The target is DarP, a dual-action ribosomal maturation protein from Alteromonadaceae, possibly represented here by a single domain. The site in question is a largely helical surface that includes a short loop, and the binder is a 76-residue minibinder that faces it with its second and third helices. All structures and binding effects described here are computed, and none is a laboratory measurement.

The target sequence is MGEDLFSDSDSEFDDYKSKTQLKKEMLALVKLGEQVVELGVAALKKIPLDTEVAEAIDIARNMNRKKPSYRRQLQFIGKLLRNRDEEDVAAITQALENLQGQQYQLKAHFHKLETLRDKLVDQGDDALQSLLQDYPQLDRQRLRQWIRQAKKEREQNKPPKAYREIFQYLKQEIQE

The binder starts as QRAEVRERLRRLFEQAAEAIGAGDYDLARELLLEAVQLAAREADDDDDDEEDDELEEAVLTIVRRLLQLIRRRRRQ

Backbone model:
Amino acid sequence: MGEDLFSDSDSEFDDYKSKTQLKKEMLALVKLGEQVVELGVAALKKIPLDTEVAEAIDIARNMNRKKPSYRRQLQFIGKLLRNRDEEDVAAITQALENLQGQQYQLKAHFHKLETLRDKLVDQGDDALQSLLQDYPQLDRQRLRQWIRQAKKEREQNKPPKAYREIFQYLKQEIQE
Amino acid sequence: QRAEVRERLRRLFEQAAEAIGAGDYDLARELLLEAVQLAAREADDDDDDEEDDELEEAVLTIVRRLLQLIRRRRRQ
């Protein structure tokens, strides 16, 4: 009802904000707080939060996320963030972006290792020889035994123990 | 079930008050967050919720005020 009362402000400069723009900014801050609440404990420690904001985040983390009280707590966190300097809010955003970049790189690394494992099991000695050219520190004889056993497990429909051990070994020995 | 939850909440707040009085603000904060978790769990999934929602809001009000008190004391 009231949103239709504001005039078009295309000709005005930075100091004017429409009612719609203020709602969008508040929604962005609520979403920023929600992203922080949803982090794991280790990631949360990397976010630069003052004591008051950190406590509000901790309250939300101990609430039932399906209930309206949780959404109200996120709105409260958004209000706390609105009362902070732009530099403080930007630091939180930057820390989240850094964590997302780290997660993307980790996921890409694990996908590469899964691809290597699958090539070893599917192609045997040819893939092993190629792998050892890139990673000569790997144990050829251990990998050959695991490859042989993984093929046997697949043919016999047994639990893929050797298949999983190849990945864990590659993960341990090949680091990003 | 509600009587047990209210009694546990009372004990948590008494313990938190004792911890604040002793200057053990880390323990006090842990006890207050436990109270939030307890109130949230008991308000779970049953939609006959008006009394449970009122209890949760009361708990949150108390917790917010006590955390504010702890922050003020730590600044001194």

The first variant has tyrosine in place of Ala40, which rests against the target's Met63, and serine in place of Arg64, which hydrogen-bonds to the target's Gln73. The pair is predicted to be a large loss for binding. No reliable pose emerges. Crowding by the ring or removal of the hydrogen bond could each be responsible.

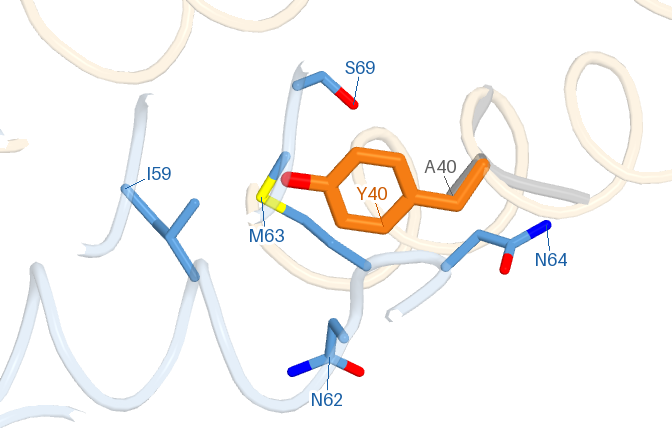
Tyrosine in place of Ala40, laid onto the earlier pose near the target's Met63 and Asn64, with the old side chain gray, the new one orange and target residues blue. Only one of the repeated predictions is pictured each time, with dashes for its possible hydrogen bonds; the description keeps to bonds found in a majority of the models.

Methionine is tried in place of Leu33, which lies against the target's Asp58 and Ile59 from the second helix. In the prediction, this variant performs on par with the starting design. Methionine keeps both contacts, and the binder's Gln37 now meets the target's Asn62. A flexible hydrophobic chain seems to fit much as leucine does.

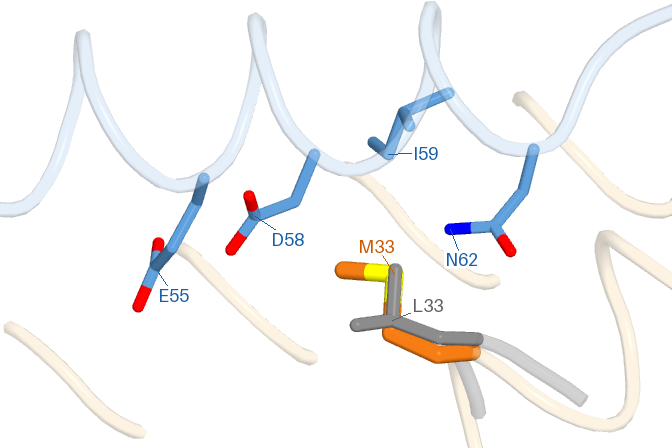
Methionine in place of Leu33, beside the target's Asp58 and Ile59.

Next come asparagine in place of Arg41, which has no lasting target contact, and glutamate in place of Asp44, a loop residue hydrogen-bonded to the target's Asn64. This variant is expected to come out ahead, and it becomes the best design so far. Neither new residue holds a steady contact in this model, so the contacts do not explain the gain, and neither swap can be credited alone.

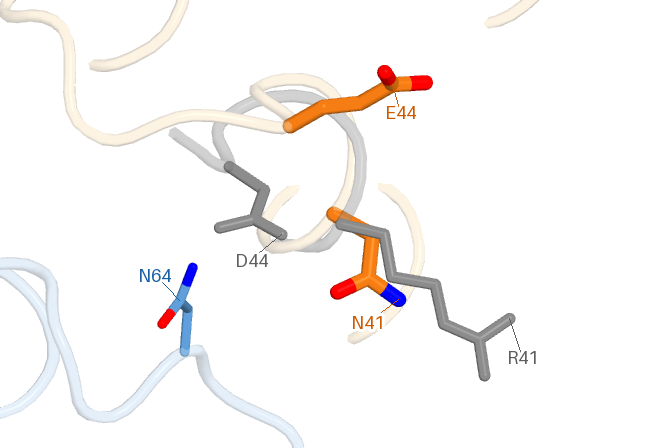
Asparagine in place of Arg41 and glutamate in place of Asp44, with the target's Asn64.

Tryptophan in place of Leu33, over the target's Asp58 and Ile59, is combined with threonine in place of Glu56, which hydrogen-bonds to the target's Ser69. The swaps sharply reduce predicted affinity. The binder has no dependable placement, perhaps because tryptophan is too bulky, threonine too short, or both.

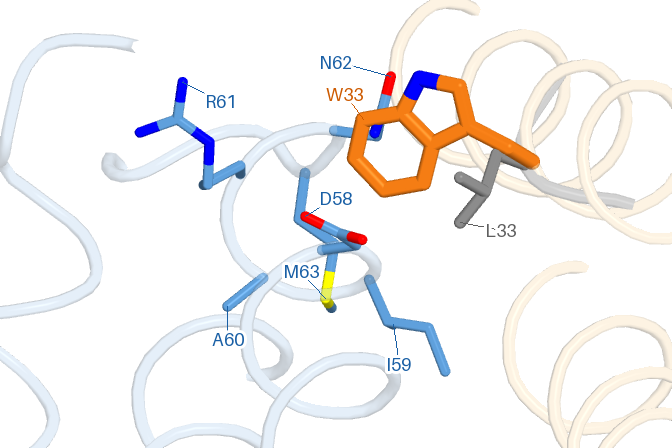
Tryptophan in place of Leu33, laid onto the earlier pose near the target's Asp58, Ile59 and Asn62.

Another variant has methionine in place of Leu60, which grazes the target's Ile59 and Met63, and lysine in place of Arg64, the partner of the target's Gln73. The modelled binder is much weaker than the best design so far. Yet methionine packs against both neighbors, and lysine keeps the hydrogen bond while reaching the target's Phe76. The binder's Arg71 loses its packing on the target's Glu55, but the contacts scarcely account for so large a drop.

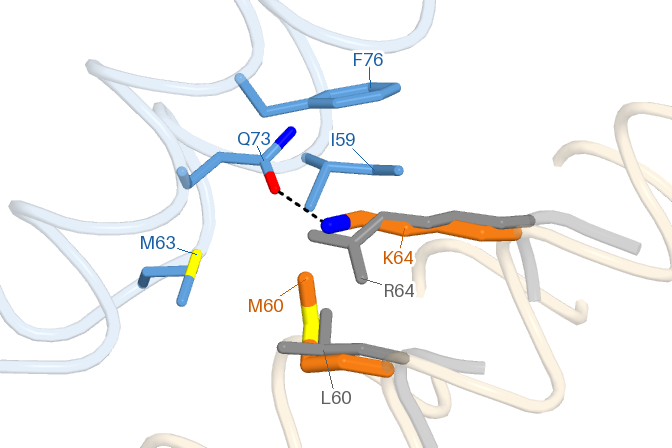
Methionine in place of Leu60 and lysine in place of Arg64, among the target's Ile59, Met63, Gln73 and Phe76.

Phenylalanine is introduced in place of Leu67, a third-helix residue that leans on the target's Glu55. The binder is predicted to attach more firmly, and the swap is kept. The ring covers the target's Ile59 as well as Glu55. The broader nonpolar contact probably outweighs the loss of a salt bridge between the binder's Arg29 and the target's Asp58.

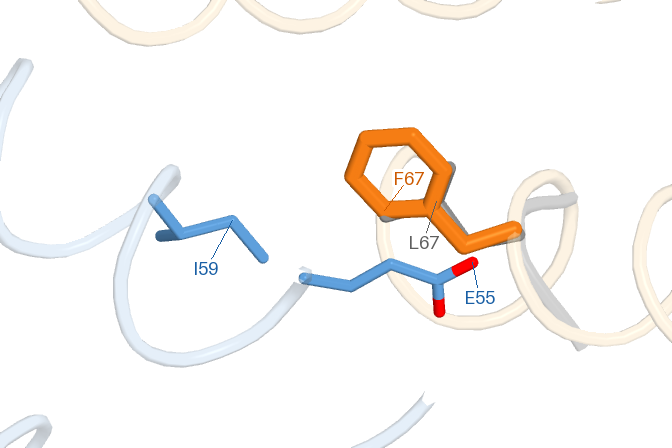
Phenylalanine in place of Leu67, with the target's Glu55 and Ile59.

Proline in place of Val63, which sits on the target's Ile59, is paired with asparagine in place of Arg71, which packs along the target's Thr51, Glu52 and Glu55 and forms salt bridges with both glutamates. The computed result is a large loss for binding. No convincing pose is found. Proline tends to disrupt a helix and asparagine cannot form salt bridges, so either swap might suffice.

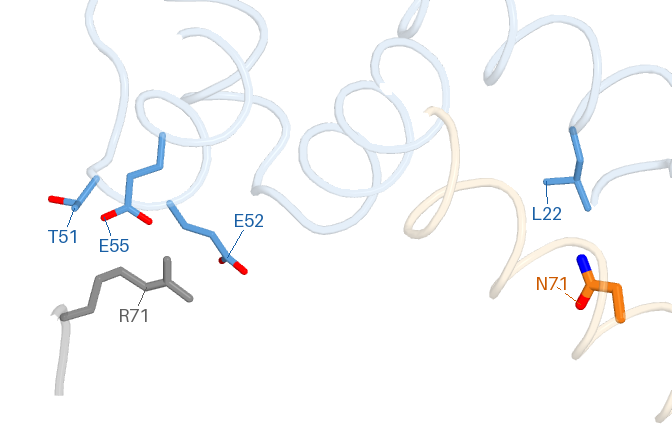
Asparagine in place of Arg71, laid onto the earlier pose near the target's Thr51, Glu52 and Glu55.

Asparagine in place of Arg64 changes only the residue that hydrogen-bonds to the target's Gln73. The variant performs worse in the prediction than the best design so far. Asparagine merely brushes the target's Ile59, and is apparently too short to reach Gln73.

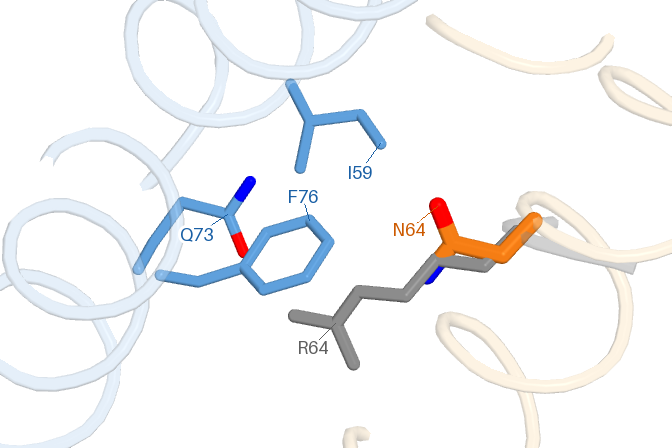
Asparagine in place of Arg64, with the target's Ile59, Gln73 and Phe76.

Arginine in place of Ala43, which lightly touches the target's Lys67, accompanies tyrosine in place of Phe67, the ring on the target's Glu55 and Ile59. This variant is expected to fall behind. Tyrosine keeps both contacts, arginine finds no steady partner, and the binder's Arg29 loses its packing on Glu55. A positive charge near the target's lysine, or a hydroxyl on a packed ring, may be the cost.

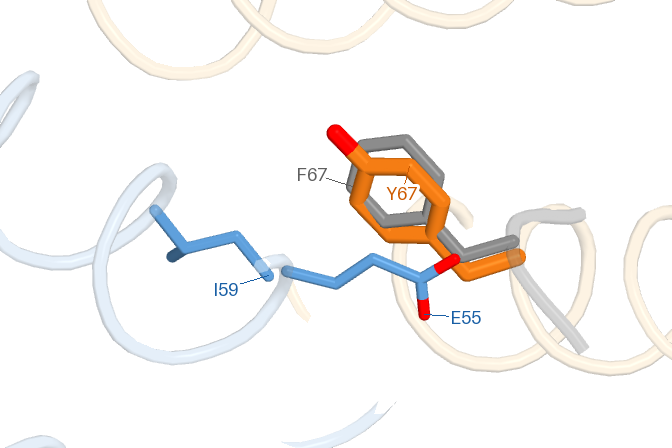
Tyrosine in place of Phe67, with the target's Glu55 and Ile59.

Glutamine is tried in place of Glu57, which forms a salt bridge with the target's Arg72. The swap is neutral for predicted affinity and is not kept. Glutamine only skims Arg72, while the binder's Arg29 regains its bridge to the target's Asp58. Either that compensates, or the bridge to Arg72 is worth little.

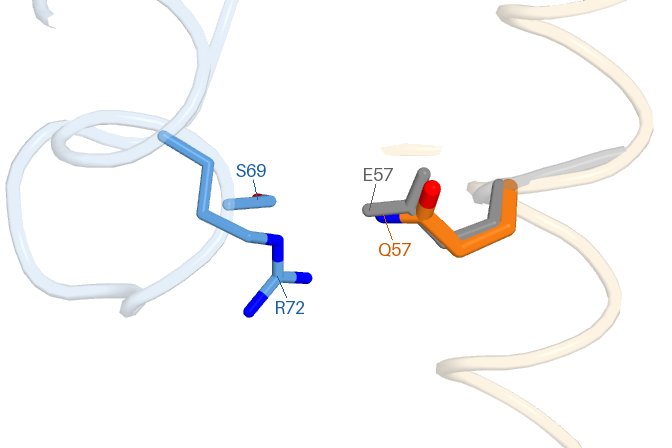
Glutamine in place of Glu57, near the target's Ser69 and Arg72.

Phenylalanine in place of Leu33 changes the side chain lying on the target's Asp58 and Ile59. The binder is predicted to be far weaker. It has no reliable pose, as with the variant carrying tryptophan here. Since methionine is tolerated, the likely explanation is that this space takes an aliphatic chain but cannot house a rigid ring.

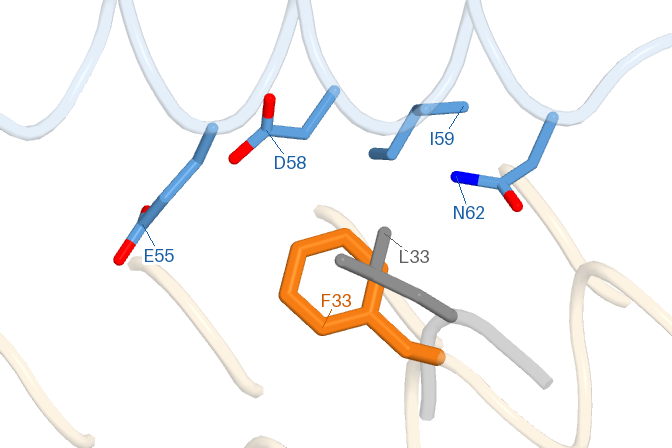
Phenylalanine in place of Leu33, near the target's Glu55, Asp58, Ile59 and Asn62.

Serine is put in place of Ala40, against the target's Met63. The binder is expected to hold more firmly, and this variant becomes the best design so far. Serine preserves the packing and adds a hydrogen bond to the backbone of the target's Asn64. Its hydroxyl appears to satisfy a polar group in the loop while adding little bulk.

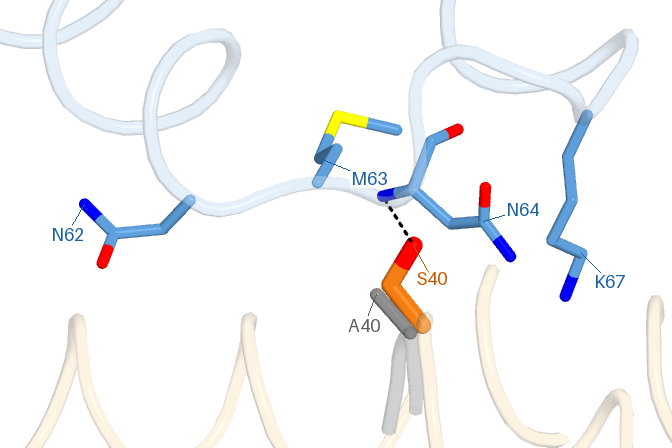
Serine in place of Ala40, beside the target's Met63 and Asn64.

Lysine in place of Gln37 alters a residue in slight contact with the target's Asn62. The prediction makes this a non-event for binding, and glutamine stays. Lysine touches Asn62 just as lightly, suggesting that little depends on this contact.

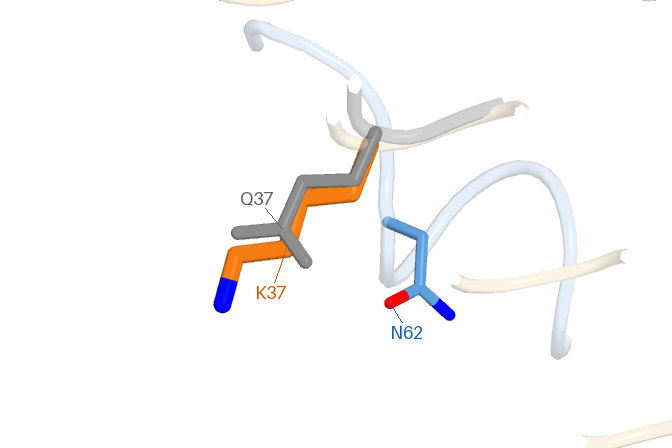
Lysine in place of Gln37, with the target's Asn62.

Serine in place of Gln1, which has no steady target contact, comes with glutamate in place of Asp53, which grazes the target's Lys67. The modelled variant performs on par with the best design so far and is set aside. Neither new residue engages the target steadily. The binder's Ser40 gains a backbone hydrogen bond with Lys67, to no evident benefit.

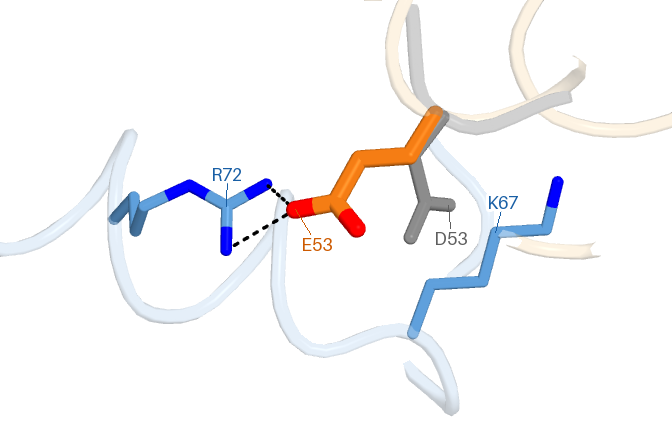
Glutamate in place of Asp53, near the target's Lys67 and Arg72.

Glutamate in place of Asp53, beside the target's Lys67, is also tried alone. It is expected to come out level, and aspartate is retained. Glutamate brushes the target's Arg72, and the extra bond from the binder's Ser40 recurs. The length of this acidic side chain seems unimportant.

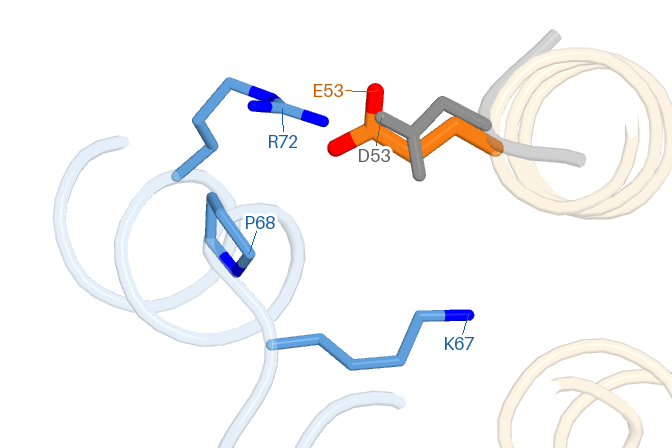
Glutamate alone in place of Asp53, with the target's Lys67, Pro68 and Arg72.

Methionine in place of Glu44, which lacks a steady contact, is combined with tyrosine in place of Arg64, bonded to the target's Gln73. The swaps leave predicted affinity about unchanged and are not adopted. Methionine finds no partner, while tyrosine keeps the hydrogen bond and packs on the target's Ile59 and Phe76. The binder's Asp53 gains a bridge to the target's Lys67, and its Arg71 loses packing on Glu55. Position 64 thus appears not to need a charge, although the lysine variant shows that reaching Gln73 is no guarantee.

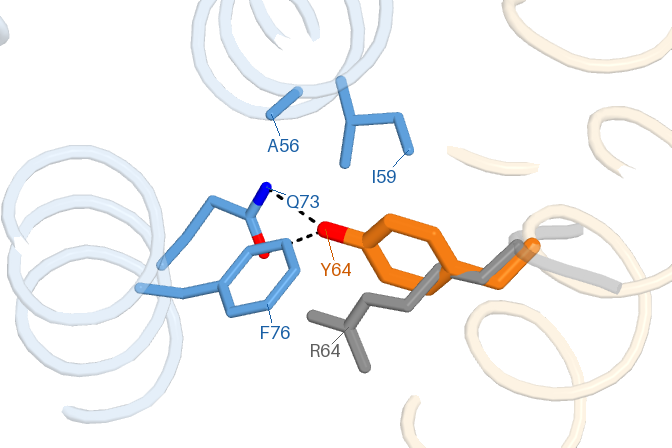
Tyrosine in place of Arg64, among the target's Ile59, Gln73 and Phe76.

Lysine in place of Glu57 reverses the charge paired with the target's Arg72. The binder is predicted to be no different in strength, and glutamate remains. Lysine makes no steady contact. Together with the glutamine variant, this implies that the salt bridge contributes little.

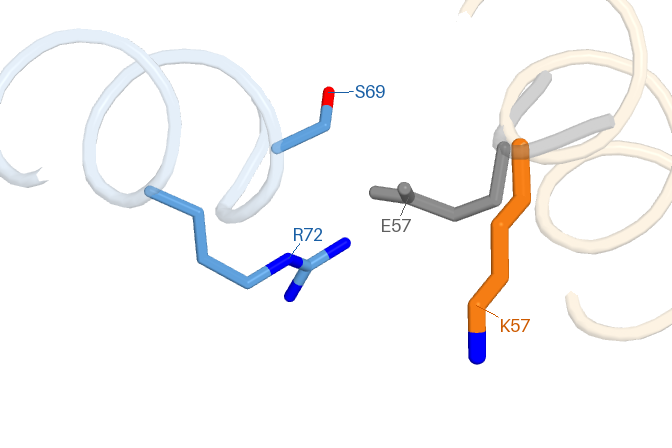
Lysine in place of Glu57, near the target's Ser69 and Arg72.

The best design overall carries Ser40, Asn41, Glu44 and Phe67. It is predicted to bind far better than the starting design, through a confidently modelled interface in which Asn41 also packs against the target's Asn64.

Its sequence is QRAEVRERLRRLFEQAAEAIGAGDYDLARELLLEAVQLASNEAEDDDDDEEDDELEEAVLTIVRRLFQLIRRRRRQ

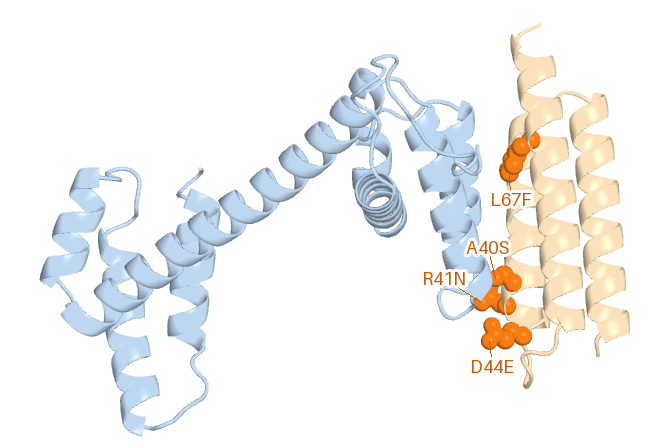
The final complex, with the target pale blue, the binder pale orange and the side chains that differ from the start as orange spheres.

The predictions favor a binder that surrounds the target's Ile59 and Met63 with well-fitted nonpolar side chains, here Leu33, Val36, Leu60, Val63 and Phe67. Binder position 33 suits leucine or methionine, whereas position 67 benefits from phenylalanine. Position 40 favors a small hydrogen-bonding residue against the target's loop, and position 64 a long one, such as arginine, that reaches the target's Gln73. The binder's Arg71, on the target's acidic patch, and Glu56, by the target's Lys67 and Ser69, are prudent to keep, although each is changed only alongside another swap. Binder positions 37, 53 and 57 tolerate the polar alternatives tried. The predictions argue against a ring at 33 or a short side chain at 64 and, less certainly because the evidence comes from paired swaps, against bulk at 40, proline at 63, or methionine at 60 together with lysine at 64.